Interviewer: Let's open on the surface the binder covers: strands and neighboring loops on a CHRD domain-containing protein from Pseudomonadota. The sequence used here may be one domain of it.
Target: MDVSISRRAVMAFIGLACAGAMTLAQAAPVSFTVPLTGAQQVPPVQTSGNGTANISYDPDTRVVTWTITFSGLSGDATMAHFHGPAASGKNAPVKVWLSEKGAAVTSPVNGTATLSPADAKEFLAGEMYVNVHTKDHPAGEIRGQVVPPK
The binder is a minibinder of 79 residues.
Starting binder: MRVEEYLEESLRLLRALLERLKRNRASAEAVEAFEAVKDFLRRLVASGDYSDEEAELYTDFYNEGYNLVEELGEEERRV
What does that surface offer, and how do we know?

Designer: Everything here is computed: modeled complexes of target and binder supply both the structures and the predictions about binding, and nothing is measured. Whether any of these designs really binds is unknown.

In the model, the target's strands present M79, W97 and H133. Its loops add oily V42, P43, P93, V94, P138 and A139, polar N91, and the positive K90, K101 and K135. The binder answers mostly with helix 3. There, D52 and E56 sit by W97 and K101, A55 lies against M79, D60 meets P93 and V94, N63 and N67 bond to N91 and its neighbor A92, Y66 covers V42 and P43, and E74 pairs with K90. V45 on helix 2 and Y58 on helix 3 touch P138.

Interviewer: The first mutant carries D52E, A55L and E56D, all on helix 3. What do the old residues do?

Designer: D52 lies against the target's W97 and K101 and H-bonds to the backbone of G102. A55 rests on M79. E56 touches V94 and W97, H-bonds to W97 and forms a salt bridge with K101. The mutant is less likely to bind, by the model, so the parent is unchanged. None of the three new side chains gets a placement that can be trusted. L55 is much bulkier than alanine and may crowd M79, but the mutations aren't separated.

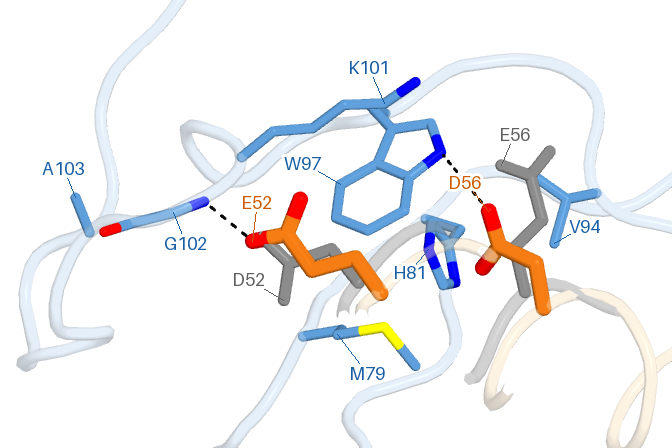
D52E and E56D near the target's M79, W97, K101 and G102, with the old side chains in gray, the new ones in orange and the target's residues in blue. In every panel, a dashed line is a polar contact in that particular model; the text goes by what most predictions agree on, which may be fewer bonds.

Interviewer: Next, A46D on helix 2 with D60P and E74M on helix 3.

Designer: A46 only grazes the target's K135. D60 packs against P93, and its side chain H-bonds to the backbone of V94. E74 holds a salt bridge with K90. This trio is predicted to be harmful, and the parent stays. The model gives no reliable position for the new residues. Proline has no polar side chain to replace D60's H-bond, which may be part of the trouble.

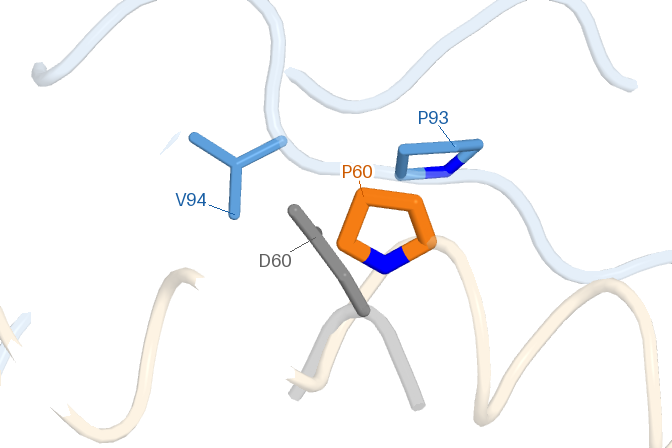
D60P beside the target's P93 and V94, with the mutant laid onto the earlier design's pose.

Interviewer: Then Y66F, N67G and E74K, toward the far end of helix 3.

Designer: Y66 covers the target's V42 and P43. N67 packs on N91 and H-bonds to its backbone, while E74 pairs with K90. The mutant is expected to be a weaker binder than the parent, which is kept. Again the new contacts can't be read with confidence. Glycine has no side chain, so N67's H-bond can't be remade, and K74 would put a positive charge where E74 faced K90. Either could matter.

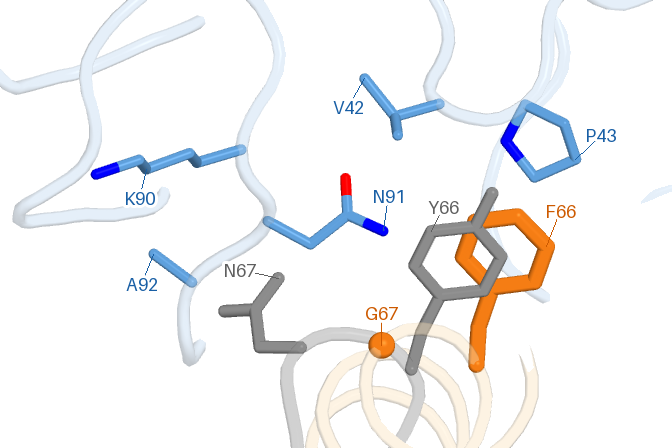
Y66F and N67G near the target's V42, P43, K90 and N91.

Interviewer: Y58R, Y62L and N67A, also on helix 3?

Designer: Y58 touches the target's P138, Y62 touches A139, and N67 has the N91 contacts just described. The combination is predicted to be damaging, so it isn't carried forward. The modeled interface is too uncertain to say where the new side chains go. A67, like G67, can't make a side-chain H-bond, which is a plausible cost among three changes.

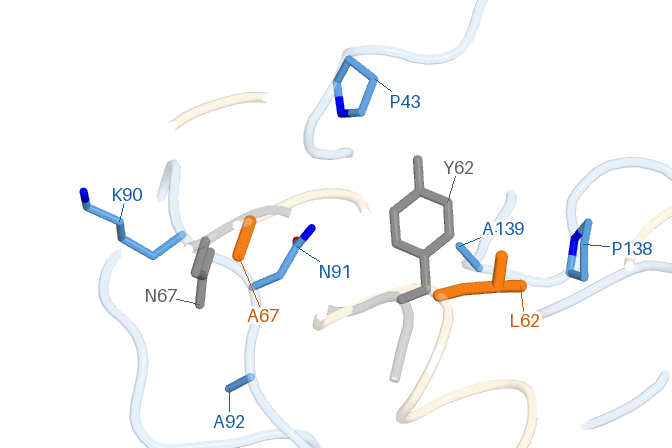
Y62L and N67A near the target's N91, A92, P138 and A139.

Interviewer: What about the pair D52M and N63F?

Designer: D52 has its W97, K101 and G102 contacts. N63 packs on the target's N91, H-bonds to it, and H-bonds to the backbone of A92. The pair is less likely to bind, by the model, and the parent remains. No dependable contacts appear for M52 or F63. Both swap a polar side chain for an oily one that can't H-bond, a likely handicap at two bonded positions.

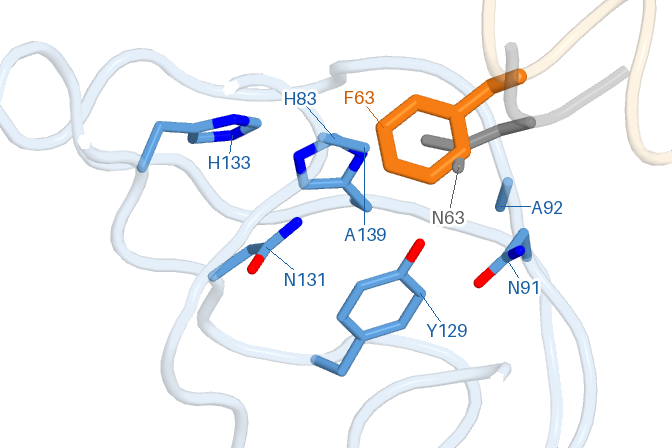
N63F near the target's N91, A92, H133 and A139.

Interviewer: L41F on helix 2 and E53D on helix 3. Do those residues touch anything?

Designer: Neither has a steady contact with the target. The mutant is expected to be a stronger binder, so both mutations are carried forward and it becomes the new parent. F41 still has no steady contact, while D53 now just reaches K101. Opposite charges might help a little there, but so slight a contact hardly explains the result.

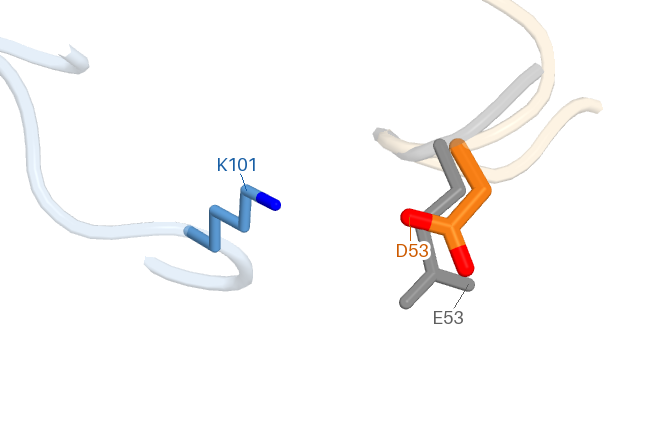
E53D near the target's K101.

Interviewer: On that new parent comes Y50L, in the loop before helix 3, with D52M and D53W.

Designer: Y50 skims the target's T78, D52 keeps its three partners, and D53 is the residue just introduced by K101. This one is much less likely to bind, by the model, and the parent stays. The new side chains have no trustworthy placement. Two acids near a lysine are gone, and the lost charge may be one reason.

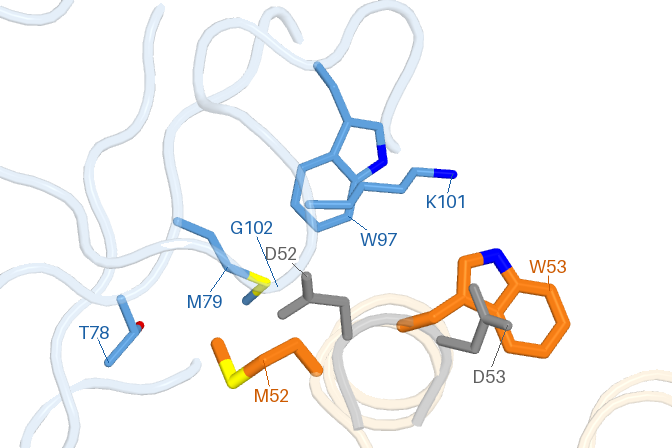
D52M and D53W near the target's T78, W97, K101 and G102.

Interviewer: E56A with Y66R?

Designer: E56 packs on the target's V94 and W97, H-bonds to W97 and pairs with K101. Y66 sits on V42 and P43. The double mutant is predicted to be strongly damaging and is dropped. Neither replacement is placed with any certainty. Alanine can't H-bond to W97 through its side chain, and a charged arginine is a poor match for an oily valine and proline. The pair doesn't tell us which matters more.

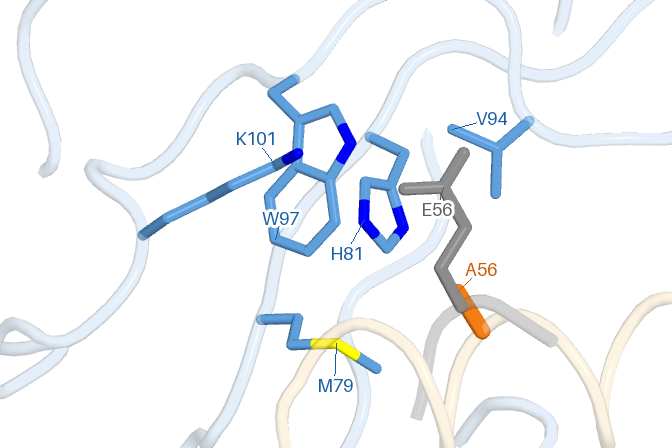
E56A near the target's V94, W97 and K101.

Interviewer: E56R, D60S and Y62K, all on helix 3.

Designer: The old E56 has the contacts just listed, D60 packs on P93 and H-bonds to the backbone of V94, and Y62 lies on A139. The mutant is expected to be a far weaker binder, so the parent holds. The predicted pose is too unsure to assign new contacts. R56 would bring a positive charge toward the target's K101, and that repulsion is a reasonable suspect.

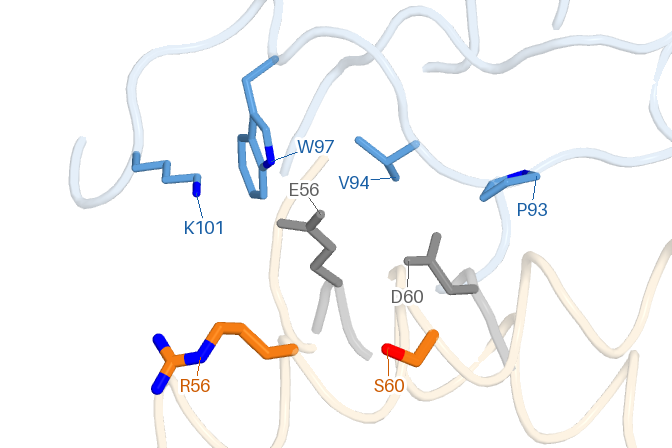
E56R and D60S near the target's P93, V94, W97 and K101, with the mutant laid onto the earlier design's pose.

Interviewer: Now L14Y on helix 1, with E32R and V37I on helix 2. What do they touch?

Designer: Nothing steady on the target, before or after. Yet the mutant is much more likely to bind, by the model, and all three mutations join the parent. Elsewhere, F41 now packs on the target's P138 and A139, and E64 on P93. The benefit may come indirectly, through a better-settled binder, but the contacts can't show that or single out one mutation.

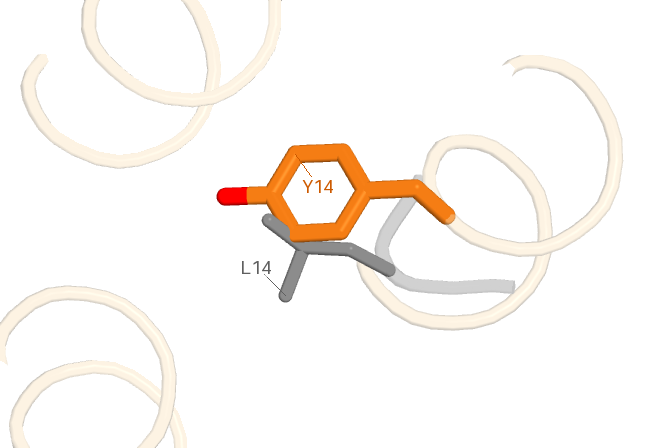
L14Y, with the old binder laid onto the new pose and no target residue close enough to be drawn.

Interviewer: D52Q, E56Y and T59Y, along one stretch of helix 3?

Designer: D52 and E56 keep their roles around the target's W97 and K101. T59 lightly brushes M79, H83, V94, H133 and P138. The trio is predicted to be very harmful, and the parent is retained. No new contact can be assigned reliably. Both acids near K101 have become uncharged, which may hurt, though T59Y can't be judged separately.

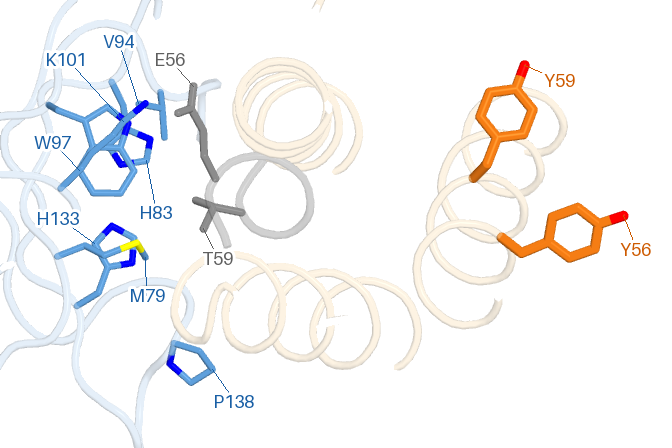
E56Y and T59Y near the target's M79, V94, W97, K101 and H133, with the mutant laid onto the earlier design's pose.

Interviewer: D52G and E75R?

Designer: D52 packs on the target's W97 and K101 and H-bonds to the backbone of G102. E75, near the end of helix 3, has no steady contact. The mutant is expected to be a much weaker binder, and the parent stands. This time the pose is readable: G52 merely grazes W97, and R75 touches nothing steadily. F41 loses A139, V45 loses P138, and N63 loses its H-bond to N91. With no side chain, glycine can't replace D52's bond to G102, probably a real part of the cost.

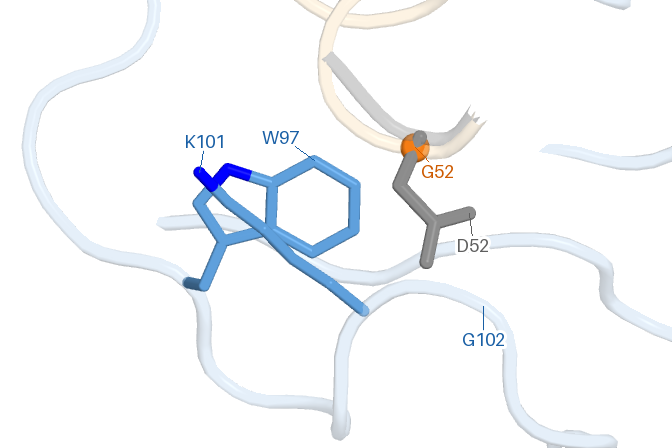
D52G near the target's W97, K101 and G102.

Interviewer: S27A on helix 2 and L57F on helix 3.

Designer: Neither position contacts the target steadily, before or after. Still, the pair is predicted to be severely damaging and isn't kept. The only listed change is that E64 no longer packs on the target's P93. That doesn't account for so large a drop, and the contacts offer no better explanation.

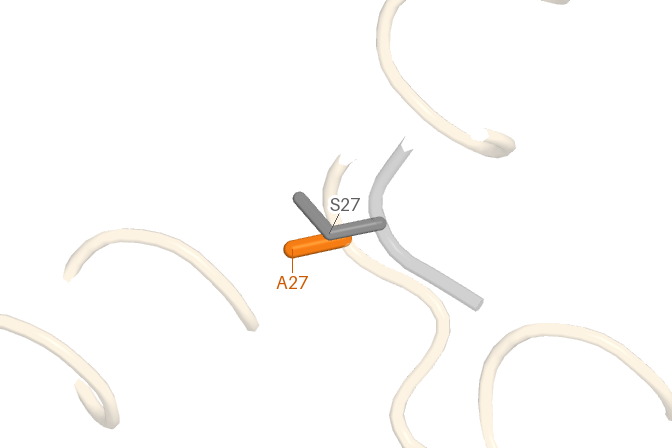
S27A, with no target residue close enough to be drawn.

Interviewer: D60S comes back, this time with E64I.

Designer: D60 packs on the target's P93 and H-bonds to the backbone of V94, and E64 packs on P93. The mutant is predicted to be tolerated, about level with the parent, which remains the reference. S60 keeps both of D60's contacts, and I64 still packs on P93. At the binder's N-terminus, M1 and R2 gain bonds to the target's D136, though R2 also nears positive K135. Meanwhile F41 loses P138 and A139, and V45 loses K135. Serine is small but polar, so it can plausibly stand in for D60.

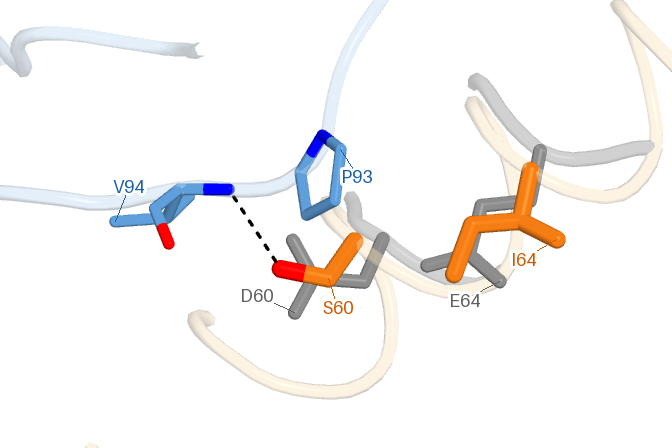
D60S and E64I near the target's P93 and V94.

Interviewer: L7K on helix 1, V45F on helix 2 and T59I on helix 3?

Designer: L7 has no steady contact. V45 packs on the target's K135 and P138, and T59 brushes several residues without settling on any. The mutant is more likely to bind, by the model, and all three mutations go into the new parent. F45 packs on M79 and P138, and I59 on M79, V94 and H133, while K7 stays clear of the target. There are losses too: D53 and E56 give up their salt bridges with K101, and N63 its H-bond to N91. Larger oily side chains against an oily patch may outweigh them.

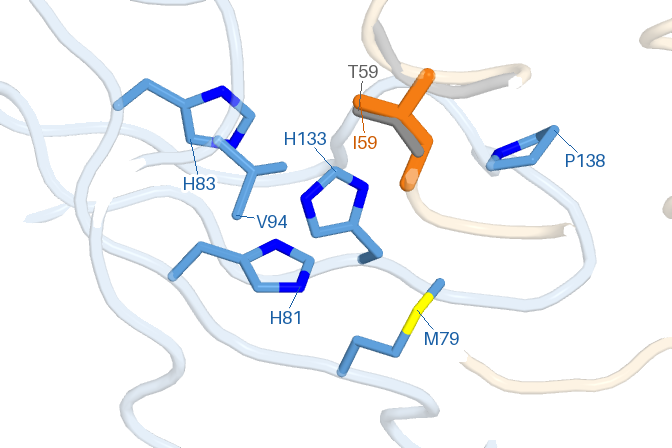
T59I near the target's M79, V94, H133 and P138.

Interviewer: From that parent, D52E, E56M and E64K.

Designer: D52 keeps its W97, K101 and G102 contacts. E56 now packs on the target's V94 and H-bonds to W97, and E64 only skims P93. The mutant is expected to be a far weaker binder, so the parent survives. Yet E52 repeats all of D52's contacts, and M56 packs on M79, V94 and W97. Y58 gains P138, but F41 loses P138 and A139, and D60 loses P93. Methionine can't supply E56's H-bond to W97, though that alone may not explain so large a fall.

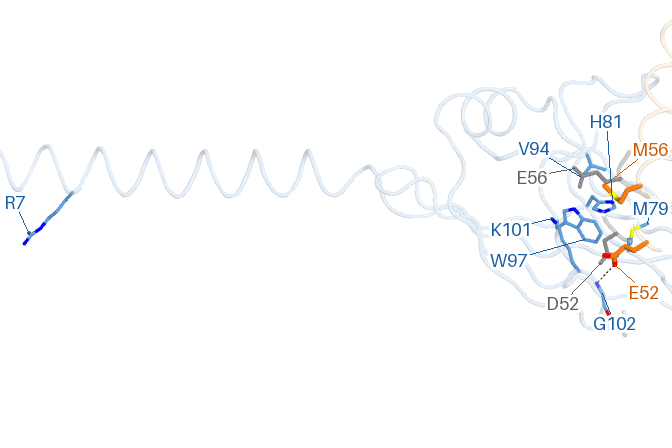
D52E and E56M near the target's M79, V94, W97, K101 and G102.

Interviewer: The same three positions again, as D52E, E56R and E64R?

Designer: The old contacts are those of the previous parent residues. This version is much less likely to bind, by the model, and is set aside. Here the new side chains can't be located with confidence. As before, R56 would put positive charge near the target's K101, a likely problem, although E64R adds another charge change.

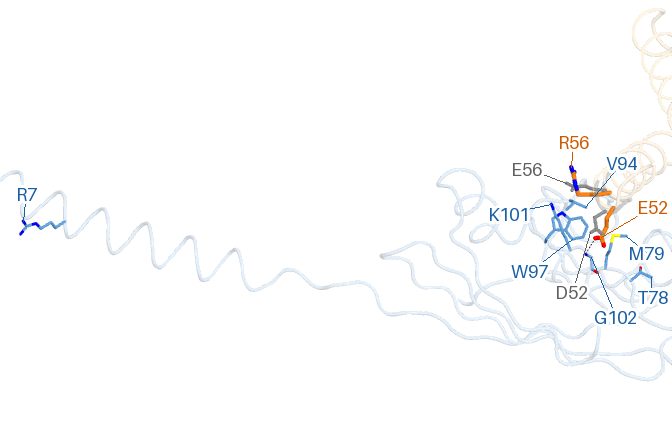
D52E and E56R near the target's M79, V94, W97 and K101.

Interviewer: D52I, N63H and Y66E, spread along helix 3.

Designer: D52 has its usual three partners. N63 packs on the target's N91 and A92 and H-bonds to the backbone of A92, while Y66 covers V42 and P43. The mutant is predicted to be highly damaging, and the parent stays. Its new contacts are unresolved. I52 can't H-bond, and E66 places a charge against an oily patch; both probably fit poorly.

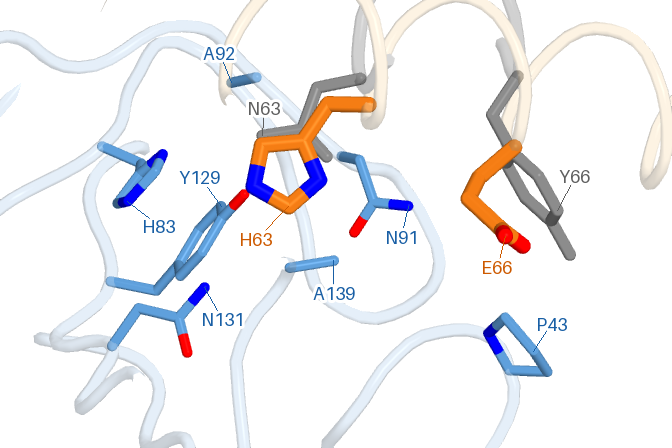
N63H and Y66E near the target's P43, N91, A92 and A139.

Interviewer: And R2V near the N-terminus, with E74Q on helix 3?

Designer: In this parent neither residue has a steady contact, and E74 no longer pairs with the target's K90. The mutant is expected to be a weaker binder, so it isn't adopted. V2 and Q74 touch nothing steadily either. D53 even regains its salt bridge with K101, and N63 its H-bond to N91, so the contacts don't explain the decline.

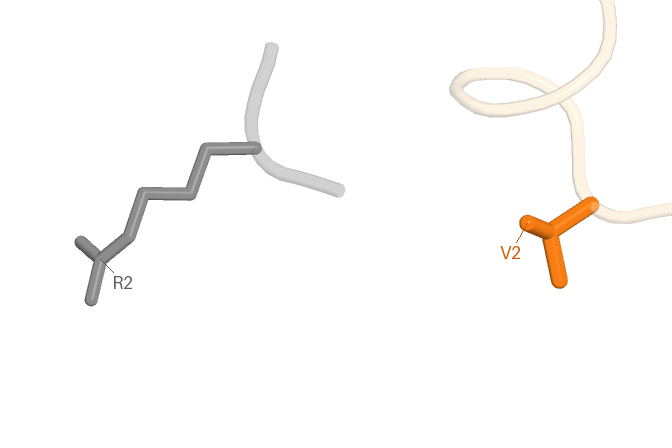
R2V, with the old binder laid onto the new pose and no target residue close enough to be drawn.

Interviewer: So which design finishes as the best?

Designer: The parent from the L7K, V45F and T59I step. It also carries L41F, E53D, L14Y, E32R and V37I, and is predicted to bind far more strongly than the start.
Final binder: MRVEEYKEESLRLYRALLERLKRNRASAEAVRAFEAIKDFFRRLFASGDYSDDEAELYIDFYNEGYNLVEELGEEERRV

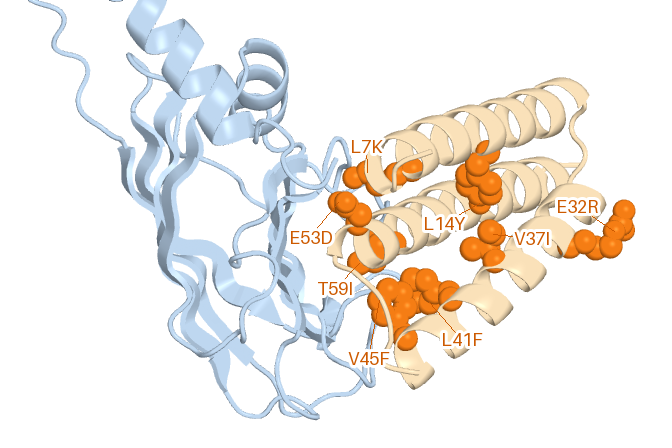
The whole final complex, with the target in pale blue, the binder in pale orange and the side chains that differ from the start as orange spheres.

Interviewer: What, then, does this target want from a binder?

Designer: The predictions favor an acid at 52, bonded to the backbone of the target's G102 beside W97 and K101. Every replacement tried there fares worse, always in company; glutamate can keep the contacts, so its own effect is unclear. At 56 they favor glutamate, which H-bonds to W97. Its salt bridge with K101 seems dispensable, since the final design lacks it. Avoid arginine there.

For the oily patch around M79, V94, H133, P138 and A139, they favor phenylalanine at 41 and 45 and isoleucine at 59, with small A55 against M79. Those gains came in groups, so no single mutation can claim them.

At 60, a small polar side chain that bonds to the backbone of V94 looks sufficient: aspartate is kept, and serine held level alongside E64I. N63 and N67 suit the polar edge at N91 and A92. Y66 suits V42 and P43, where charged replacements appear only in much weaker mutants. Y62 on A139 is also best left alone on present evidence.

Finally, be careful away from the interface. Changes that never touch the target accompany both large predicted gains and large predicted losses, and the contacts don't tell us why.